Minibinder design against a DUF192 domain

This site on the DUF192 domain-containing protein from a Dehalococcoidia bacterium posed a double chemical problem. Two strand edges offered polar backbone groups in need of hydrogen bonds, while the hydrophobic side chains beside them needed shelter from water. No experiment stands behind the structures or outcomes here; all are computed predictions.

Target sequence: MSLKGHAFVLEIAATPAERARGLMHRESLAENAGMLFVFPQESHLNFWMKNTLISLDILYMDSAGVVVDIQTMVPQPGVPDSELRHYPSAAPAQYALEINAGLAESLGFAVGNQAYFR

Starting binder, 68 residues: DLRRFLRRGKVLDEDGNEVEATDVRLSFDPDAFDLVLRYRDEDGEPRERRFPLRPGSRYILVIETDED

In the starting model, the binder's sixth strand lay between two target strands. Binder Y59, L61, I63 and T65 paired through their backbones with target L10, F8, H6 and K4, while binder I60, V62 and E64 paired with target R118, Y116 and Q114. A script chose the mutations, and each round was compared with the working design, the best one up to that point.

1. In the G9R variant, the predicted interaction with the target was strengthened. Glycine, in the binder's first strand, had made no lasting contact. Arginine lay against target Y116, and binder E64 gained a hydrogen bond to the same tyrosine. Fuller engagement of that ring probably explained the gain, and G9R was carried forward.

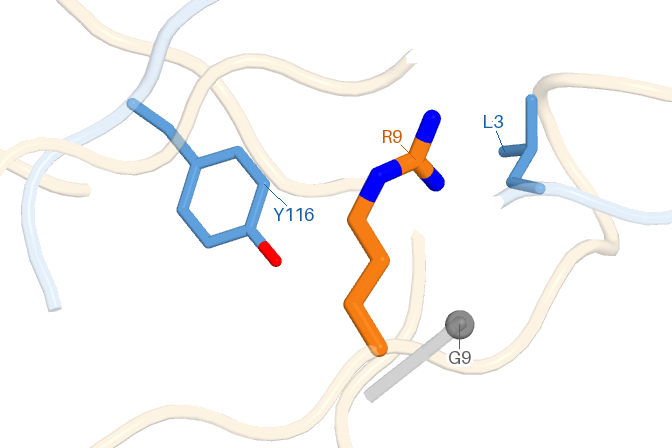
G9R near target L3 and Y116, with the old binder laid onto the new pose, the old side chain gray, the new one orange and target residues blue. Throughout, dashed lines are the polar contacts of just the one model drawn; the text counts only contacts that most of the models share.

2. L61E in the binder, compared with the working design, produced far looser predicted binding. From the middle of the sixth strand, leucine had nestled among target L10, A115, Y116 and F117. The variant could not be placed reliably, plausibly because burying a carboxylate among nonpolar groups is costly. L61 stayed.

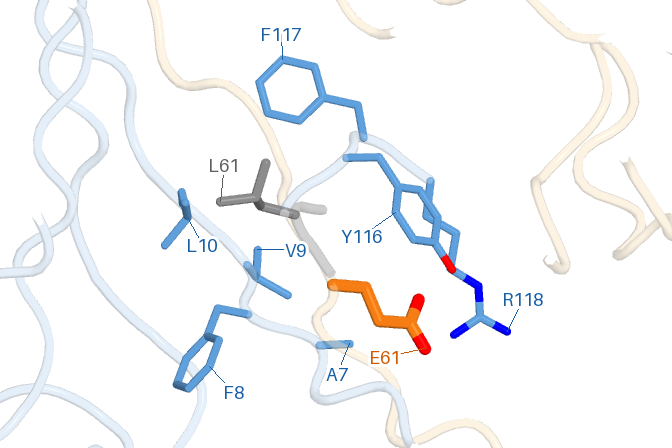
L61E laid onto the earlier pose, with target F8, L10, Y116 and F117.

3. Modelled binding with V62S worsened sharply. This sixth-strand valine had touched target G5, Y116 and R118, and no dependable complex emerged with serine. Serine offers less nonpolar surface and favors strands less than valine does, so both packing and backbone pairing may have suffered. V62 was retained.

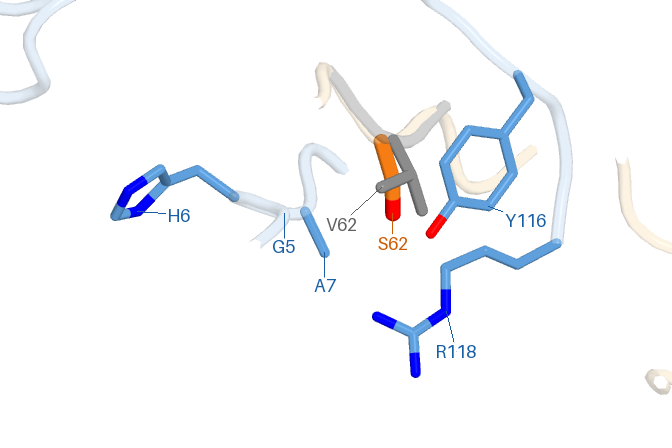
V62S with target G5, A7, Y116 and R118.

4. Swapping in I60R was predicted to leave a weaker binder of the target. Arginine preserved the sixth strand's backbone bond to target R118, but rested against target A7 instead of R118, while binder T65 picked up target N113. Repulsion between the two arginines may have contributed. The mutation was dropped.

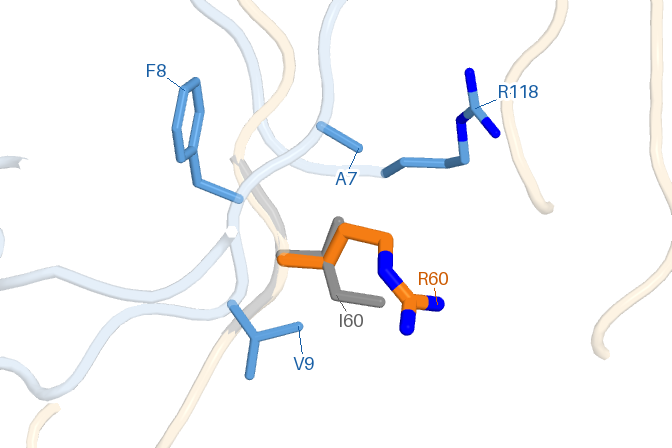
I60R with target A7, V9 and R118.

5. With L37I made, binding to the target was expected to be much poorer. Leucine, in the binder's fourth strand, had only grazed target Y116 and F117, yet its isomer gave no trustworthy binding geometry. Such light contacts did not explain the loss, though branching nearer the backbone might have disturbed the binder's own core. L37 stayed.

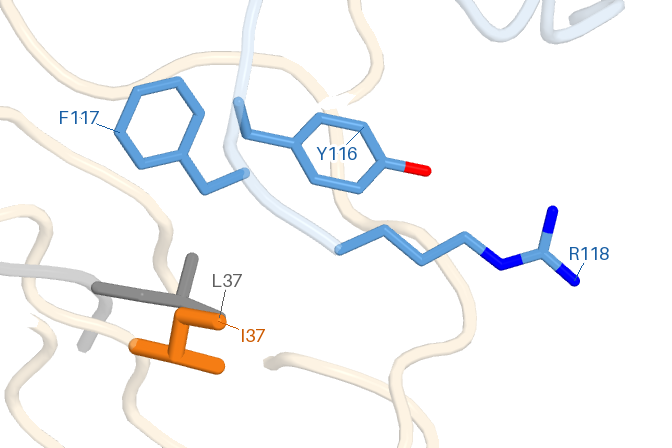
L37I laid onto the earlier pose, with target Y116, F117 and R118.

6. In the L12E variant, predicted recognition of the target was better. Both side chains reached from the first strand to target R118. Glutamate may have suited that positive neighbor, although no salt bridge appeared. Binder L26 also gained a backbone hydrogen bond with target A64 and contact with target Y116, while binder T65 lost its packing against target H6. L12E joined G9R in the working design.

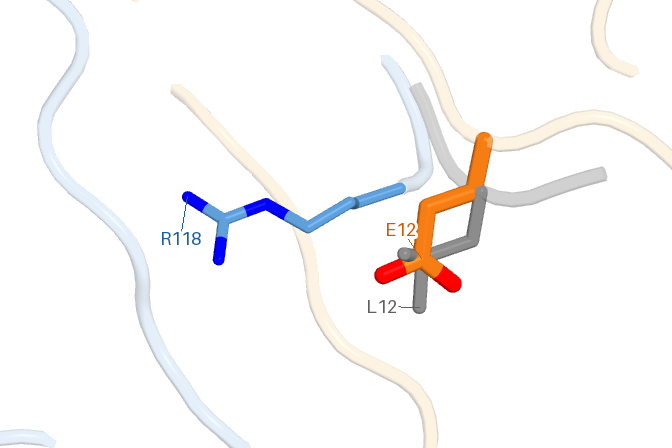
L12E beside target R118.

7. In the Y59Q variant, the computed interaction with the target was greatly weakened. Tyrosine, at the start of the sixth strand, had covered target I12 and F117. Glutamine left the binder's placement uncertain, suggesting that a flexible amide was a poor substitute for a broad ring on this hydrophobic patch. Y59 was kept.

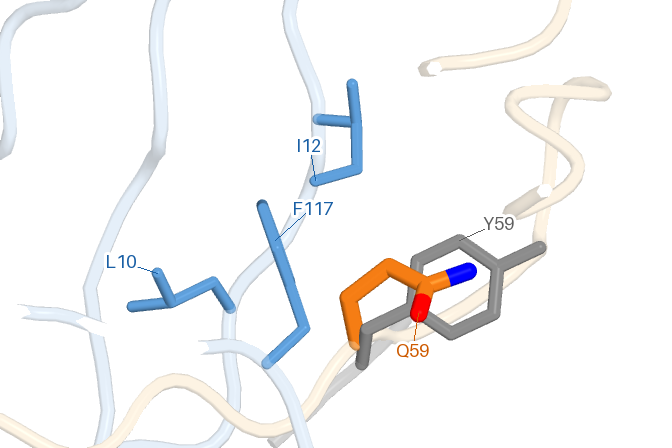
Y59Q with target L10, I12 and F117.

8. E64S, set against the working design, produced looser predicted binding. The sixth-strand glutamate had lain against target L3 and Y116 and hydrogen-bonded to Y116. Serine kept the backbone pairing and found hydrogen bonds to target K4 and N113, but lost those longer-reaching contacts. Among other shifts, binder L26 left target Y116. The new bonds apparently did not compensate, and E64 stayed.

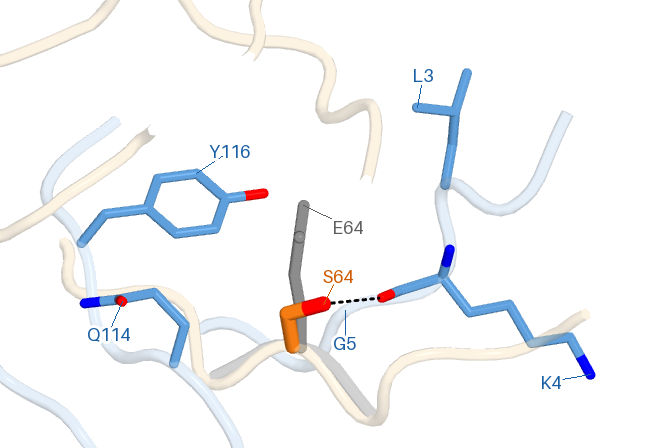
E64S with target L3, K4, Q114 and Y116.

9. Predicted binding with R9G worsened greatly. Restoring glycine to the first strand removed the arginine's contact with target Y116. Binder L26 lost that ring too, although binder T65 regained target H6. The reversal supported the inference from round 1 that covering Y116 mattered, and R9 remained.

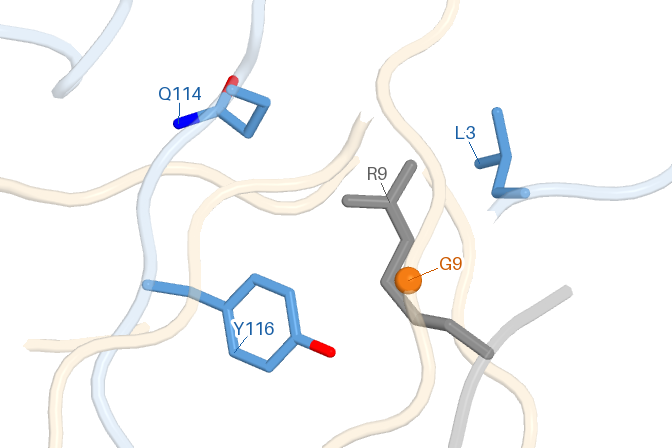
R9G with target L3, Q114 and Y116.

10. Swapping in L35F/I60F left a far weaker binder in the prediction. Binder L35, in the fourth strand, had contacted target V38, Y95 and F117, while binder I60, in the sixth, had leaned on target R118. No reliable arrangement was found for the variant. Either ring might have crowded its neighbors, but their effects could not be separated, and both mutations were discarded.

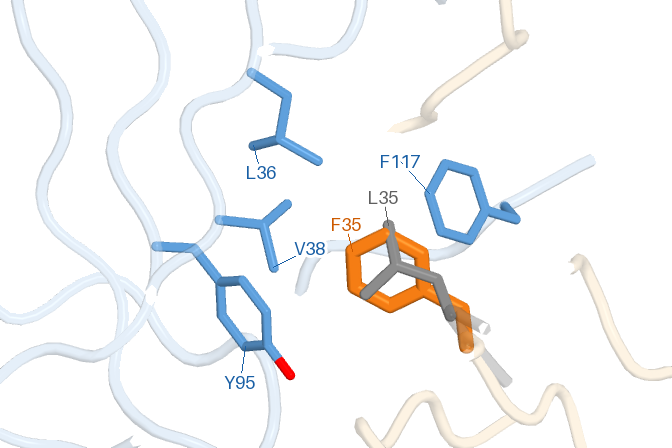
L35F with target L36, V38, Y95 and F117.

11. Once T65Q was made, binding was expected to be much poorer. Threonine had tied the end of the sixth strand to the backbone of target K4 and touched target F109. Glutamine still met F109, but bonded instead to the backbone of target L107 and G108. Target Y116 also lost its contact with binder L26 and its hydrogen bond with binder E64. The longer side chain may have drawn the strand away from its partner, and T65 stayed.

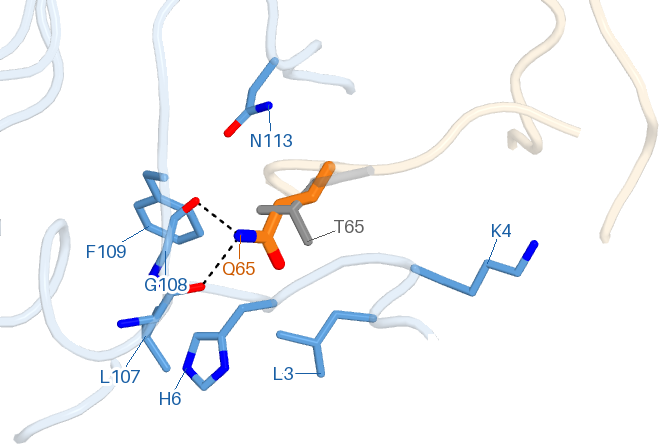
T65Q with target K4, L107, G108, F109 and N113.

12. In the Y59H variant, modelled recognition of the target was far poorer. Histidine preserved the sixth strand's bond to target L10 and its contacts with target I12 and F117, so local contacts did not explain the result. Farther away, binder L26 lost target A64 and Y116, and binder R58 lost target E11. Together with Y59Q, this suggested that smaller, more polar residues served poorly here. Tyrosine was retained.

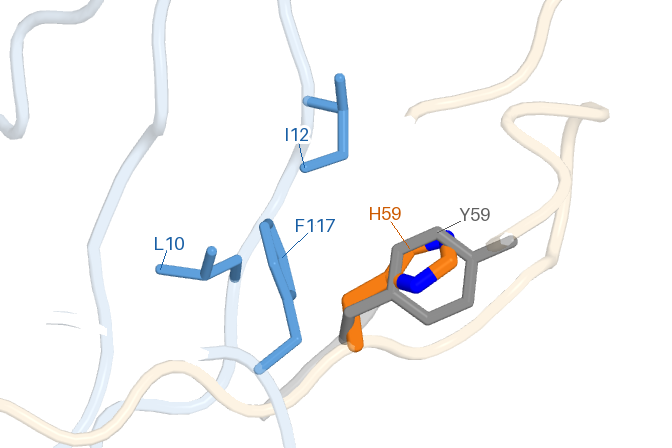
Y59H with target L10, I12 and F117.

13. In the S27A variant, the predicted interaction was strengthened. Both residues, in the third strand, merely brushed target S63 and Y95. Elsewhere, binder F28, L35 and R58 gained target F39, I12 and V9, respectively, while binder L35, L53 and V62 lost target Y95, A14 and A7. The benefit was probably indirect, perhaps a small resettling of the sheet. S27A was carried forward.

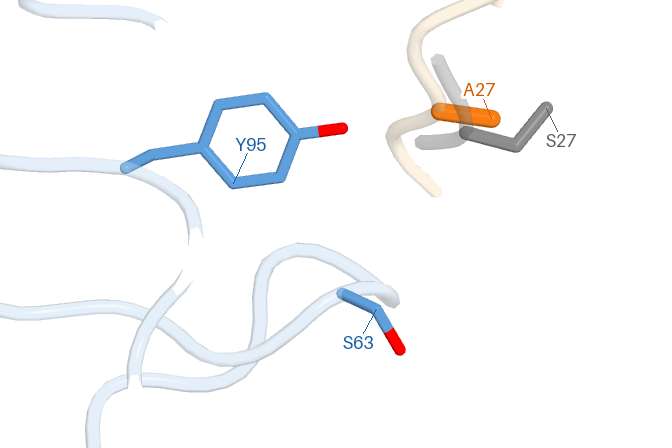
S27A near target S63 and Y95.

14. R7Y/L61M, compared with the working design, produced roughly equivalent predicted binding. In the binder's loop, tyrosine touched target L3 as arginine had. In the sixth strand, methionine kept the backbone bond and most of leucine's partners, giving up target Y116 and reaching the target's L36 and M61. This pocket seemed to tolerate another nonpolar chain, though methionine was not tested alone. Neither mutation was adopted.

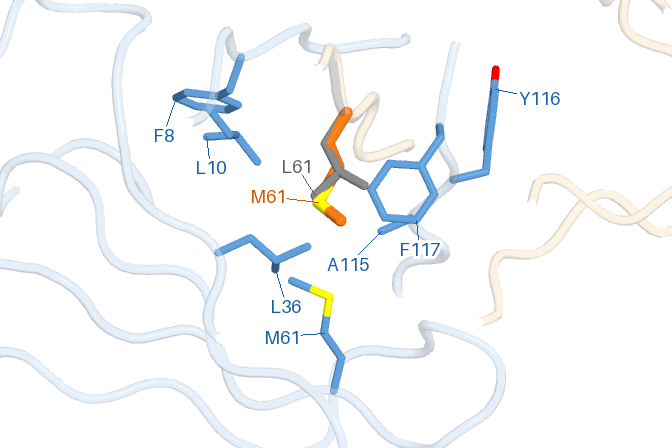
Binder L61M with target F8, L10, L36, M61 and F117.

15. Computed binding with F5R/S57G improved. Binder F5, in the first helix, had by now lost its starting contacts, and arginine made no persistent ones. Binder loop position 57 only skimmed the target before and after. Binder R4 gained a hydrogen bond to the backbone of target G112 and binder D68 reached target M1, while binder R58 lost contact with target L10 and a salt bridge to target E11. These shifts gave no clear cause, and neither mutation could be credited alone. Both were kept.

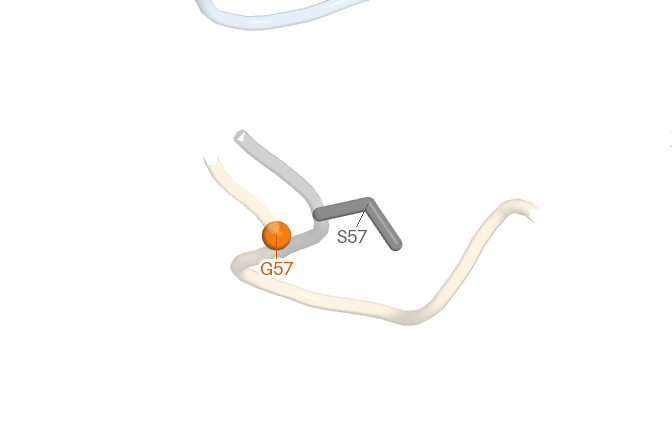
S57G, with no target residue close enough to be drawn.

16. Swapping in I63Q was predicted to leave a much weaker binder. The sixth-strand isoleucine had sat against the rings of target F8 and F109, and the variant had no well-defined place on the target. As in round 2, a polar group in a hydrophobic recess was the likely problem. I63 stayed.

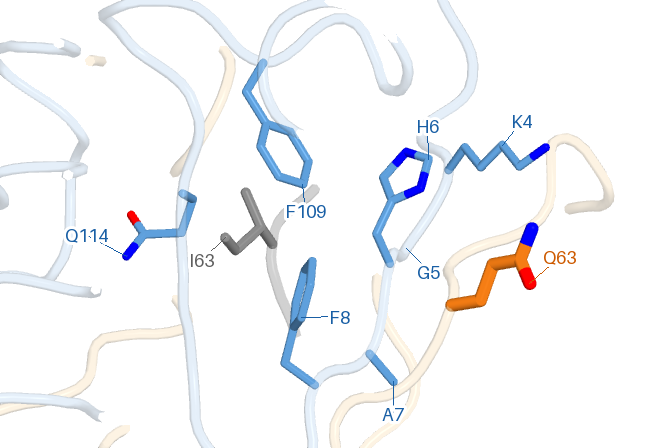
I63Q laid onto the earlier pose, with target H6, F8 and F109.

The best design overall carried F5R/G9R/L12E/S27A/S57G. It was predicted to bind far better than the starting binder, with a confidently modelled interface.

Final sequence: DLRRRLRRRKVEDEDGNEVEATDVRLAFDPDAFDLVLRYRDEDGEPRERRFPLRPGGRYILVIETDED

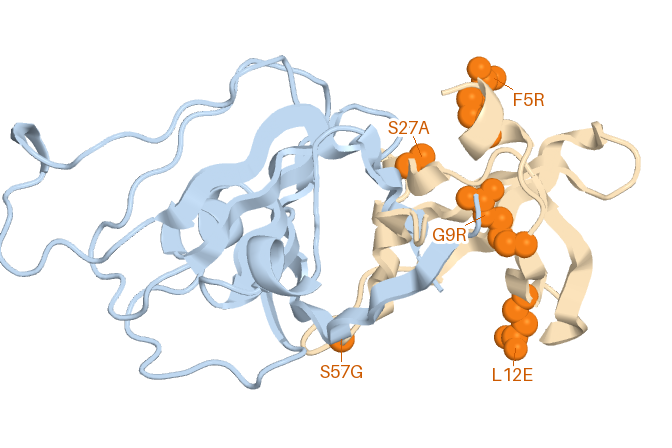
The whole final complex, with the target pale blue, the binder pale orange and side chains that differ from the start as orange spheres.

The predictions favored a binder strand, positions 59 to 65, that paired with the target along both edges and covered its hydrophobic residues. They preferred tyrosine at binder 59 over target I12, leucine or possibly methionine at 61 against target L10 and F117, valine at 62 beside target Y116, and isoleucine at 63 against target F8 and F109. Isoleucine suited binder 60 next to target R118, glutamate at 64 had the reach to bond with target Y116, and threonine at 65 maintained the pairing with target K4.

Every retained mutation lay outside that strand. The models favored an acidic residue at binder 12 near target R118 and arginine at binder 9 near target Y116, although neither remained a steady contact in the final complex, along with alanine at binder 27. Nonpolar binder L26, F28 and L35 covered the patch around target Y95 and F117, and loss of the contact between binder L26 and target Y116 repeatedly accompanied poorer predicted binding. The predictions argued against smaller polar replacements at binder 59, polar or charged residues at 61 to 63, arginine at 60, a shorter side chain at 64 or a longer one at 65, isoleucine at 37, and phenylalanines introduced together at 35 and 60.